Client: What surface does my binder cover? The target is an Hpt domain-containing protein from Azonexus sp.

Target sequence: MPTPSETPSPADLPQVDLSDLQATLGQEAKRIIPIVLDSFLKESAGYIAALEAAQDLETCTRFVHNLKSSSATLGVMHFSALCKEAEKVARSGDEAGFRKLAAGLIEAYGAVRQAVTAELEAMRSAQ

Starting binder, a 63-residue minibinder: MSRLAERLLRLAEEEDNDEEAVEAIEDFLDNPFIRRVFLLLLRFNRRGGLNGKEIIKKFLKLI

Folding the sequences together gives this model.
Amino acid sequence: MPTPSETPSPADLPQVDLSDLQATLGQEAKRIIPIVLDSFLKESAGYIAALEAAQDLETCTRFVHNLKSSSATLGVMHFSALCKEAEKVARSGDEAGFRKLAAGLIEAYGAVRQAVTAELEAMRSAQ
Amino acid sequence: MSRLAERLLRLAEEEDNDEEAVEAIEDFLDNPFIRRVFLLLLRFNRRGGLNGKEIIKKFLKLI
């Protein structure tokens, strides 16, 4: 059974693909990307906390939409796809299905947070 | 090029009442992270001689 797939260690973090962001920012990428990563960590934690608190469906739908877009901007595409699926289910009116998917987002977020934090630390150290 | 990128670029080039463009702007404004990325892009690309349309285009391609 491939779950977890081929038994990747807990240290097998999701990919953070900054290439599009780097290309967009050009010469300023090294200066700006640490600010962007830090902003993502702060704001995404708030969205996840709202999911953990089981806030109303309309609010949670907006928050998973924002997580989808923010994750995609950093090239965290698997997590972004999970957010997209949760958003779709929420908009269909299936709150029970949404809450199951939201629990999956909460569980997956720990690895996303670690991956983005590691990238931020790597960039700050590469002075 | 993202749908939001195209809609904001059109808004920057012309007056228009396109409900789709307004929706895209509202989605942009409801995400503080995306707003911050835009403002950082704006602040730092003005030094490179990029005009507002070029900065908006770069931002919209990103998201």

Consultant: It covers a largely helical face, with a hydrophobic patch around the target's Leu21, Leu25, Ile32, Ile35 and Val36, and a more polar stretch at Asn66, Ser70 and Thr73. The structures are modeled, so every effect on binding is a prediction, not a measurement.

Client: Is this binder improved by F33V with N45F?

Consultant: It appears so, with a large predicted gain. The binder's Asn45 has no lasting contact, whereas Phe45 lies against the target's Leu25, Glu28 and Ile32, plausibly burying exposed hydrophobic surface. The smaller Val33 gives up the target's Val36, Phe40, Thr73 and Leu74, keeps Ser39 and Ser70, and adds Glu43. Their effects can't be separated, and both enter the baseline, the best design so far.

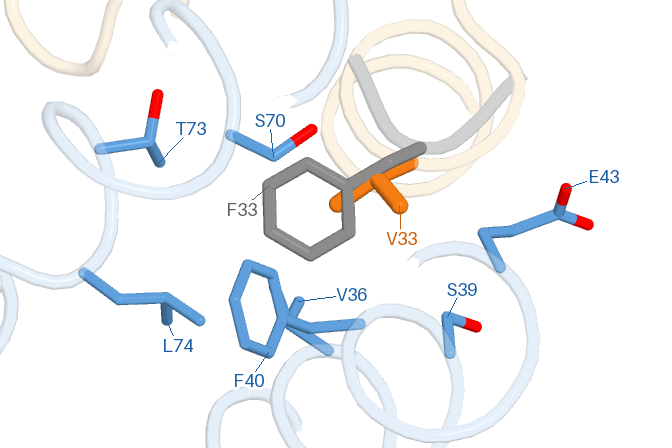
F33V beside the target's Val36, Ser39, Glu43 and Ser70, with the old side chain gray, the new one orange and target residues blue. The close-ups each come from a single predicted structure, whose polar contacts are dashed; the text counts only contacts that most of the models share.

Client: Were the binder to carry V33F and I34H, how would it fare?

Consultant: Likely far worse than the baseline. Phe33 returns to the hydrophobic residues it originally touched, and His34 hydrogen-bonds to the target's Thr73, which Ile34 only grazes. But the binder's loop residues Asp30 and Asn31 lose their hydrogen bonds to the target's Asn66 and Ser70. Together, the bulkier rings may displace that loop.

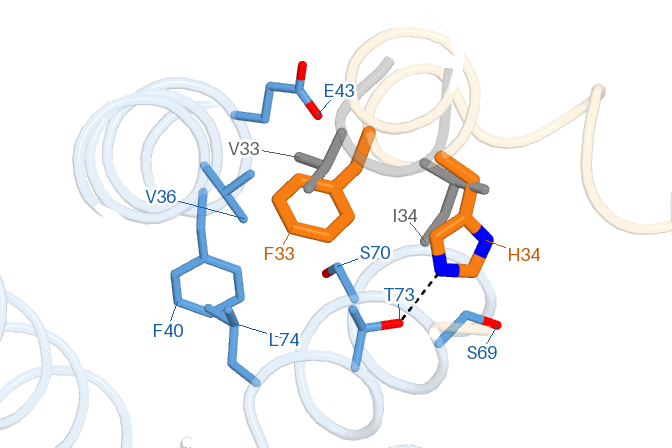
V33F and I34H with the target's Phe40, Ser69, Ser70 and Thr73.

Client: Compare the L41F, R47E variant with the baseline: which binds more tightly?

Consultant: The baseline, by a wide predicted margin. The variant has no reliable modeled placement, so its contacts are unknown. The binder's Leu41 only brushes the target's Leu25, and a rigid ring may not fit there. Glu47 should relieve a like-charge encounter with the target's Arg31, but that doesn't rescue the pair.

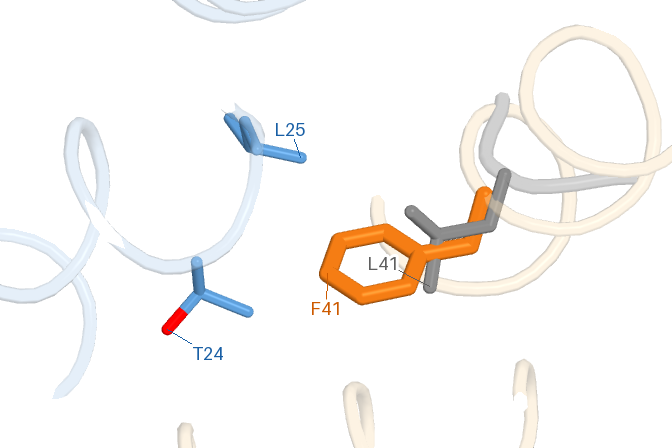
L41F near the target's Thr24 and Leu25.

Client: Do E23R and K61R improve binding, or are they a liability?

Consultant: They're a predicted liability. The binder's Glu23 just reaches the target's His65 and Lys68, while Arg23 makes no consistent contact, perhaps because the positive lysine repels it. Arg61 also has a lighter hold than Lys61 on the target's Thr24.

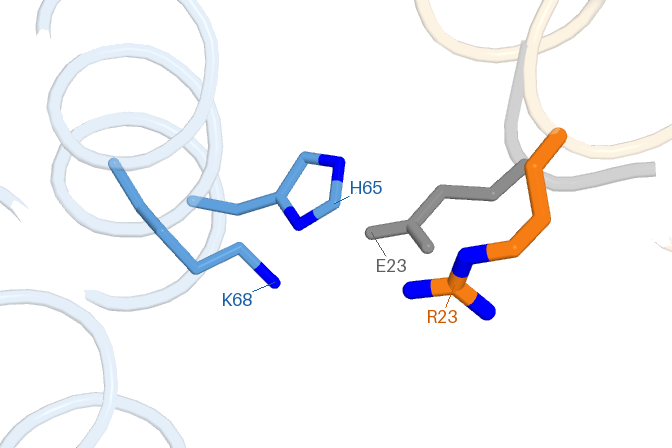
E23R near the target's His65 and Lys68.

Client: Is the binder improved by D27A with L62A?

Consultant: It appears not; predicted binding worsens sharply, and the variant can't be placed with confidence. In the baseline, the binder's Asp27 hydrogen-bonds to the target's His65 and Ser69, and Leu62 nestles against Leu21, Thr24 and Leu25. Alanine offers neither a polar group nor leucine's reach, so either loss could matter.

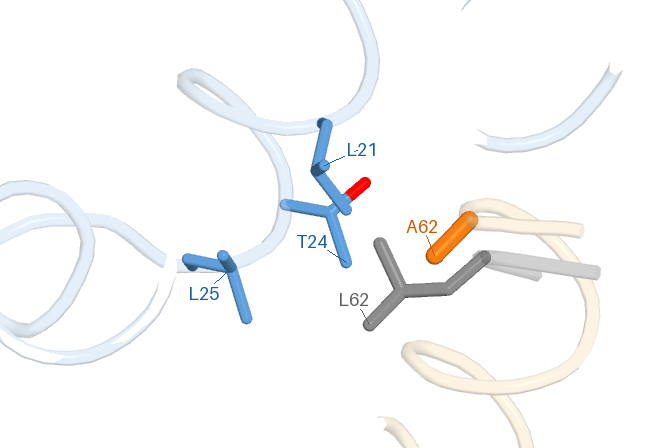
L62A beside the target's Leu21, Thr24 and Leu25.

Client: How would a variant with R36N, F45K and I63L fare?

Consultant: Likely far worse, with no trustworthy model of the complex. Lys45 puts a charge where the binder's ring covers the target's Leu25 and Ile32, which is my main suspicion. However, Asn36 also lacks the long arm that Arg36 rests on the target's Ile35. The binder's Ile63 only skims the target's Thr73.

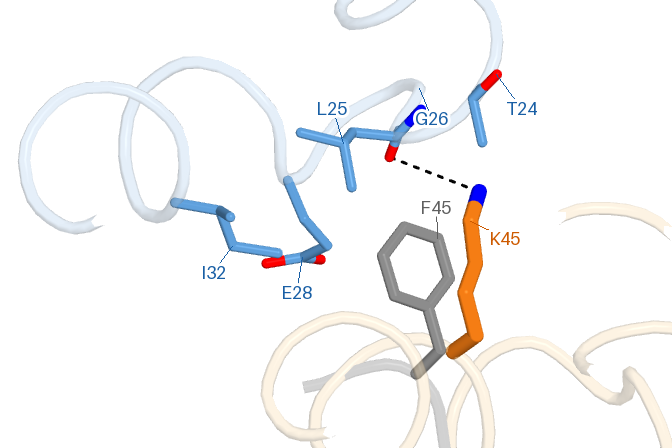
F45K among the target's Leu25, Glu28 and Ile32.

Client: Which binds more tightly, the E26M, V37L variant or the baseline?

Consultant: The variant is predicted to, by a lot. The binder's Leu37 meets the target's Val36 as Val37 does, and its extra carbon may fill the hydrophobic patch better. Position 26 stays out of steady contact. The binder's Ile34 settles against the target's Thr73, while Asp27 and Asp30 lose hydrogen bonds, so contacts explain the gain only partly. Both substitutions join the baseline.

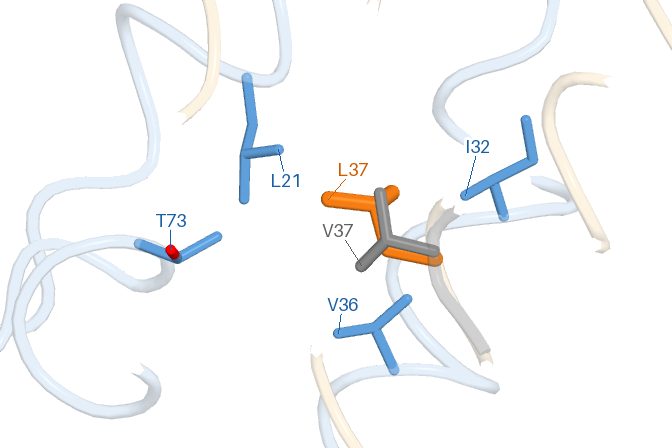
V37L among the target's Leu21, Ile32, Val36 and Thr73.

Client: Do L39R, L40A and L41M help binding or hurt it?

Consultant: They help, in the prediction. The binder's flexible Met41 rests against the target's Leu25, which Leu41 hardly reaches. Ala40 keeps Leu40's contacts with the target's Ile32 and Ile35, and its small size may let the helix sit closer, since the binder's Phe44 now reaches Ile35 too. Position 39 has no regular partner before or after. All three carry forward.

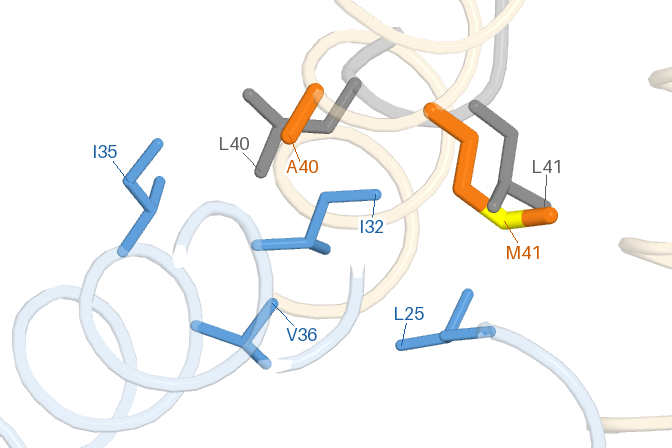
L40A and L41M facing the target's Leu25, Ile32, Ile35 and Val36.

Client: Is the binder improved by G48E with L62F?

Consultant: It appears not; modeled binding worsens. The binder's Phe62 keeps the target's Leu21 and Thr24 but trades Leu25 for Asp20, a poorer partner for a nonpolar ring. Glu48 adds a contact that glycine lacks, though with the target's like-charged Glu28. Either could be responsible.

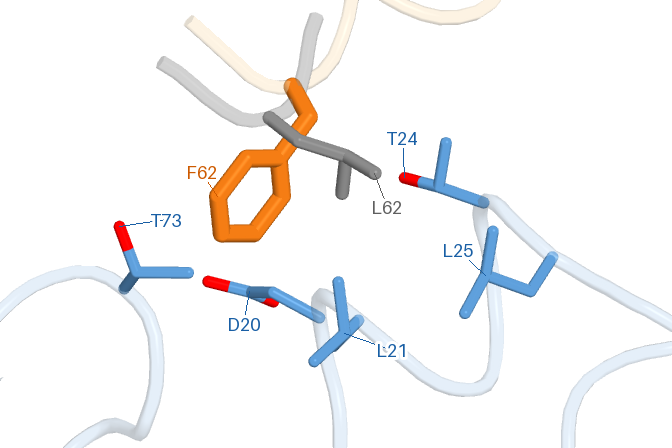
L62F beside the target's Asp20, Leu21, Thr24 and Leu25.

Client: Were it to carry V22S, L50I and L62F, how would it do?

Consultant: Likely worse than the baseline. Binder positions 22 and 50 have no stable target contact either way. Phe62 again loses the target's Leu25, and the binder's Lys58 loses its hydrogen bond to the backbone of the target's Thr24. The repeated result suggests that branched leucine fits here better than a flat ring.

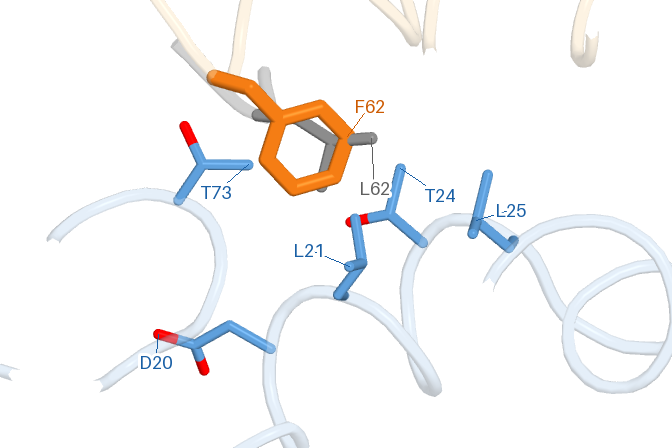
L62F with the target's Leu21, Thr24 and Leu25.

Client: Compare the G48E, K61R variant with the baseline: which binds more tightly?

Consultant: Neither; they look equivalent in the prediction. The binder's Glu48 again touches the target's Glu28, where added packing may offset repulsion. Arg61, like Lys61 in this baseline, only grazes the target's Thr24. This points to L62F and E23R as the likelier costs in the earlier pairs.

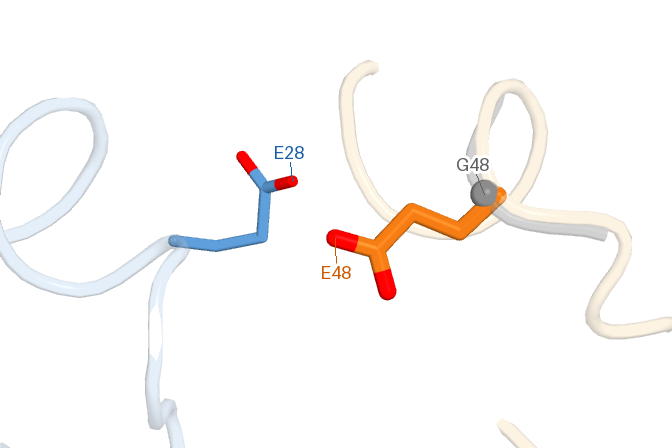
G48E next to the target's Glu28.

Client: On the current baseline, are V33F and I34H an improvement or a liability?

Consultant: A predicted liability, though a milder one than before. Phe33 adds the target's Val36, Thr73 and Leu74 to its contacts, and His34 meets Ser69 and hydrogen-bonds to Thr73. Those gains don't explain the decline, although both rings reaching Thr73 could mean crowding.

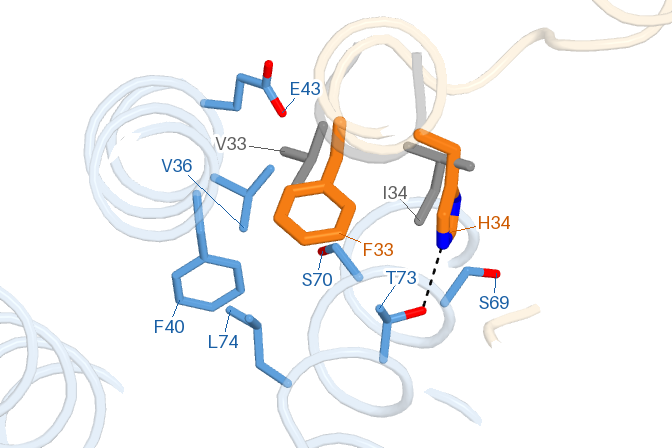
V33F and I34H near the target's Val36, Ser69, Thr73 and Leu74.

Client: Is the binder improved by V33F with R43Y?

Consultant: It appears not; predicted binding is about the same. Phe33 spreads over the same broad patch, while the binder's Ile34 loses the target's Thr73. Neither Arg43 nor Tyr43 on the binder engages the target consistently. Phenylalanine can apparently be tolerated at 33, but its extra contacts bring no evident benefit.

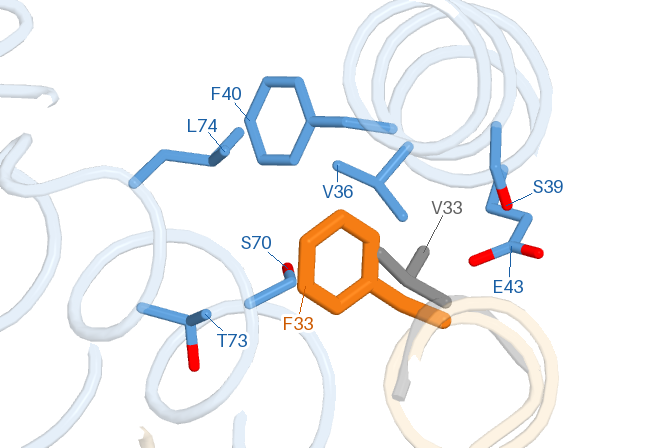
V33F among the target's Val36, Phe40, Ser70, Thr73 and Leu74.

Client: How would the binder fare with I34V and K58L?

Consultant: Likely far worse than the baseline, and no dependable binding arrangement emerges. Valine shortens the binder side chain that leans on the target's Thr73. Leucine can't supply the hydrogen bond from the binder's Lys58 to the target's Thr24 backbone. Both losses are plausible causes.

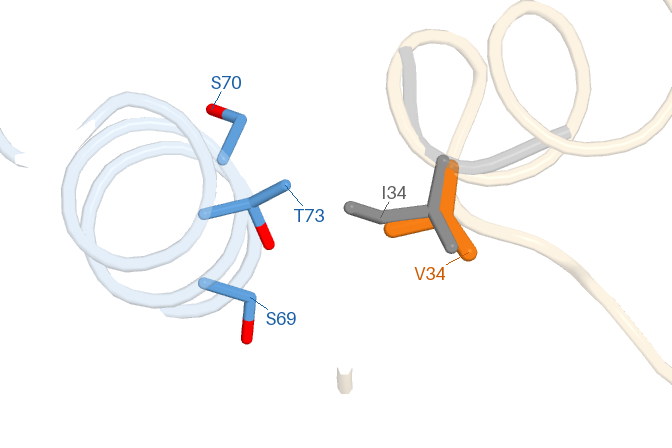
I34V near the target's Ser69, Ser70 and Thr73, with the variant overlaid on the earlier design's pose.

Client: Which binds more tightly, the baseline or a variant with I34H, G48E and K61R?

Consultant: Neither; the predictions are about level. His34 replaces isoleucine's packing with a hydrogen bond to the target's Thr73 and contact with Ser69, while the binder's Phe44 slips off the target's Ile35. Since G48E with K61R is already neutral, histidine looks acceptable on this polar stretch. The trouble seems to come when it sits beside the binder's Phe33.

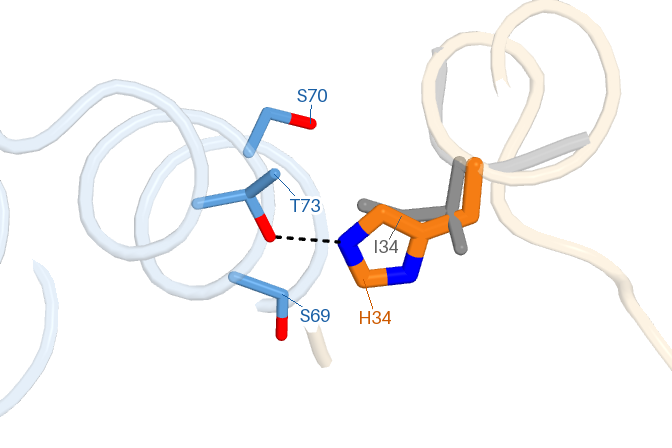
I34H beside the target's Ser69, Ser70 and Thr73.

Client: Do D30E and F44L improve binding, or are they a liability?

Consultant: Neither; they're predicted to be neutral. The binder's Glu30 skims the target's Asn66 just as Asp30 does. Leu44 lets go of the target's Ile35 but keeps Glu28, Arg31 and Ile32, suggesting that a sizeable hydrophobic side chain suffices there without a ring.

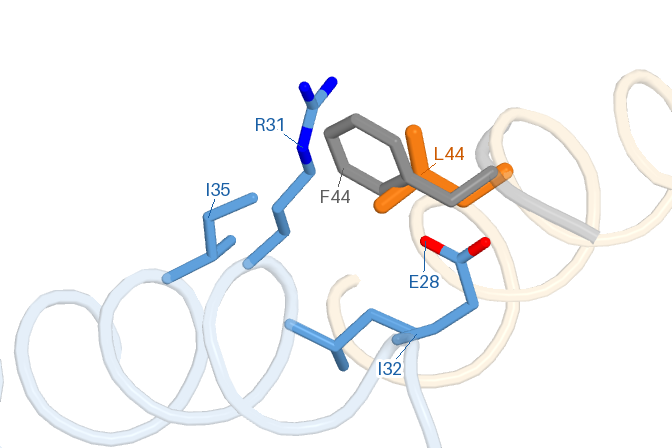
F44L against the target's Glu28, Arg31, Ile32 and Ile35.

Client: Is the binder improved by D30F with F45V?

Consultant: It appears not; predicted binding falls steeply. The short Val45 keeps only the target's Glu28, leaving Leu25 and Ile32, and the binder's Phe44 loses Ile35. Polar gains don't compensate: the binder's Phe30 backbone bonds to the target's Asn66, Asp27 bonds to His65 and Ser69, and Glu23 forms a salt bridge with Lys68. Lost hydrophobic cover is the likelier cause, though D30F may contribute.

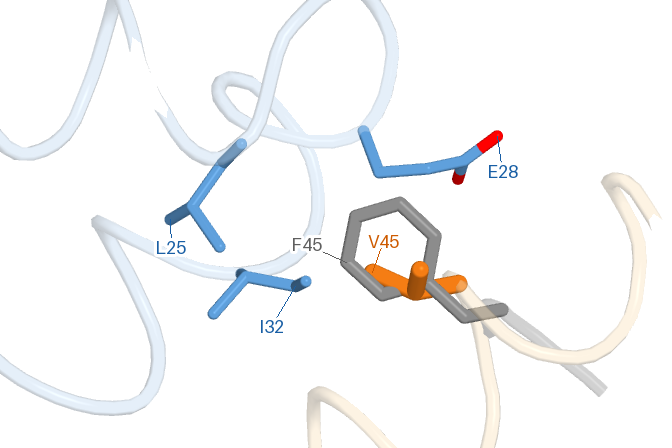
F45V facing the target's Leu25, Glu28 and Ile32.

Client: Which design comes out best overall?

Consultant: The one carrying E26M, F33V, V37L, L39R, L40A, L41M and N45F. It is predicted to bind far better than the start, with a confidently modeled interface.

Final sequence: MSRLAERLLRLAEEEDNDEEAVEAIMDFLDNPVIRRLFRAMLRFFRRGGLNGKEIIKKFLKLI

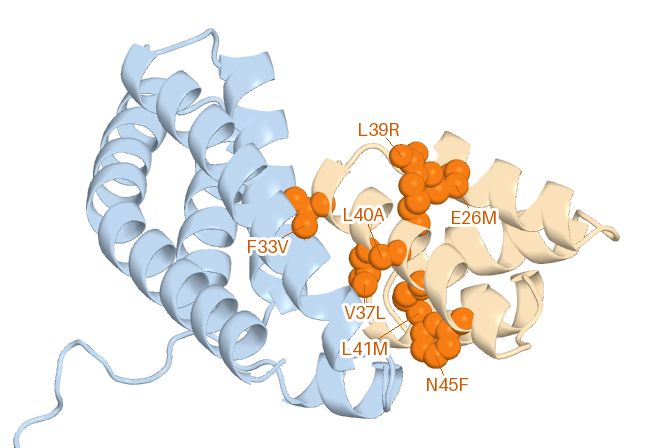
The final complex, with the target pale blue, the binder pale orange and side chains that differ from the start as orange spheres.

Client: So what does this target want from a binder?

Consultant: The predictions favor close hydrophobic cover of the target's Leu21, Leu25, Ile32, Ile35 and Val36. The binder's third helix supplies most of it: leucine at 37, small alanine at 40, flexible methionine at 41, phenylalanine or leucine at 44, and phenylalanine at 45. From the fourth helix, Leu62 completes the cover and Lys58 bonds to the target's Thr24 backbone.

Toward the polar side, they favor the binder's Asn31 bonding to the target's Asn66, a compact valine at 33, and isoleucine or histidine at 34 against the target's Thr73.

They disfavor a short or charged residue at binder position 45, alanine or phenylalanine at 62, rings at 33 and 34 together, and possibly phenylalanine at 41 or arginine at 23. These preferences are inferred from combined substitutions, but they suggest that extra polar contacts are a poor trade for a snug fit on the hydrophobic patch.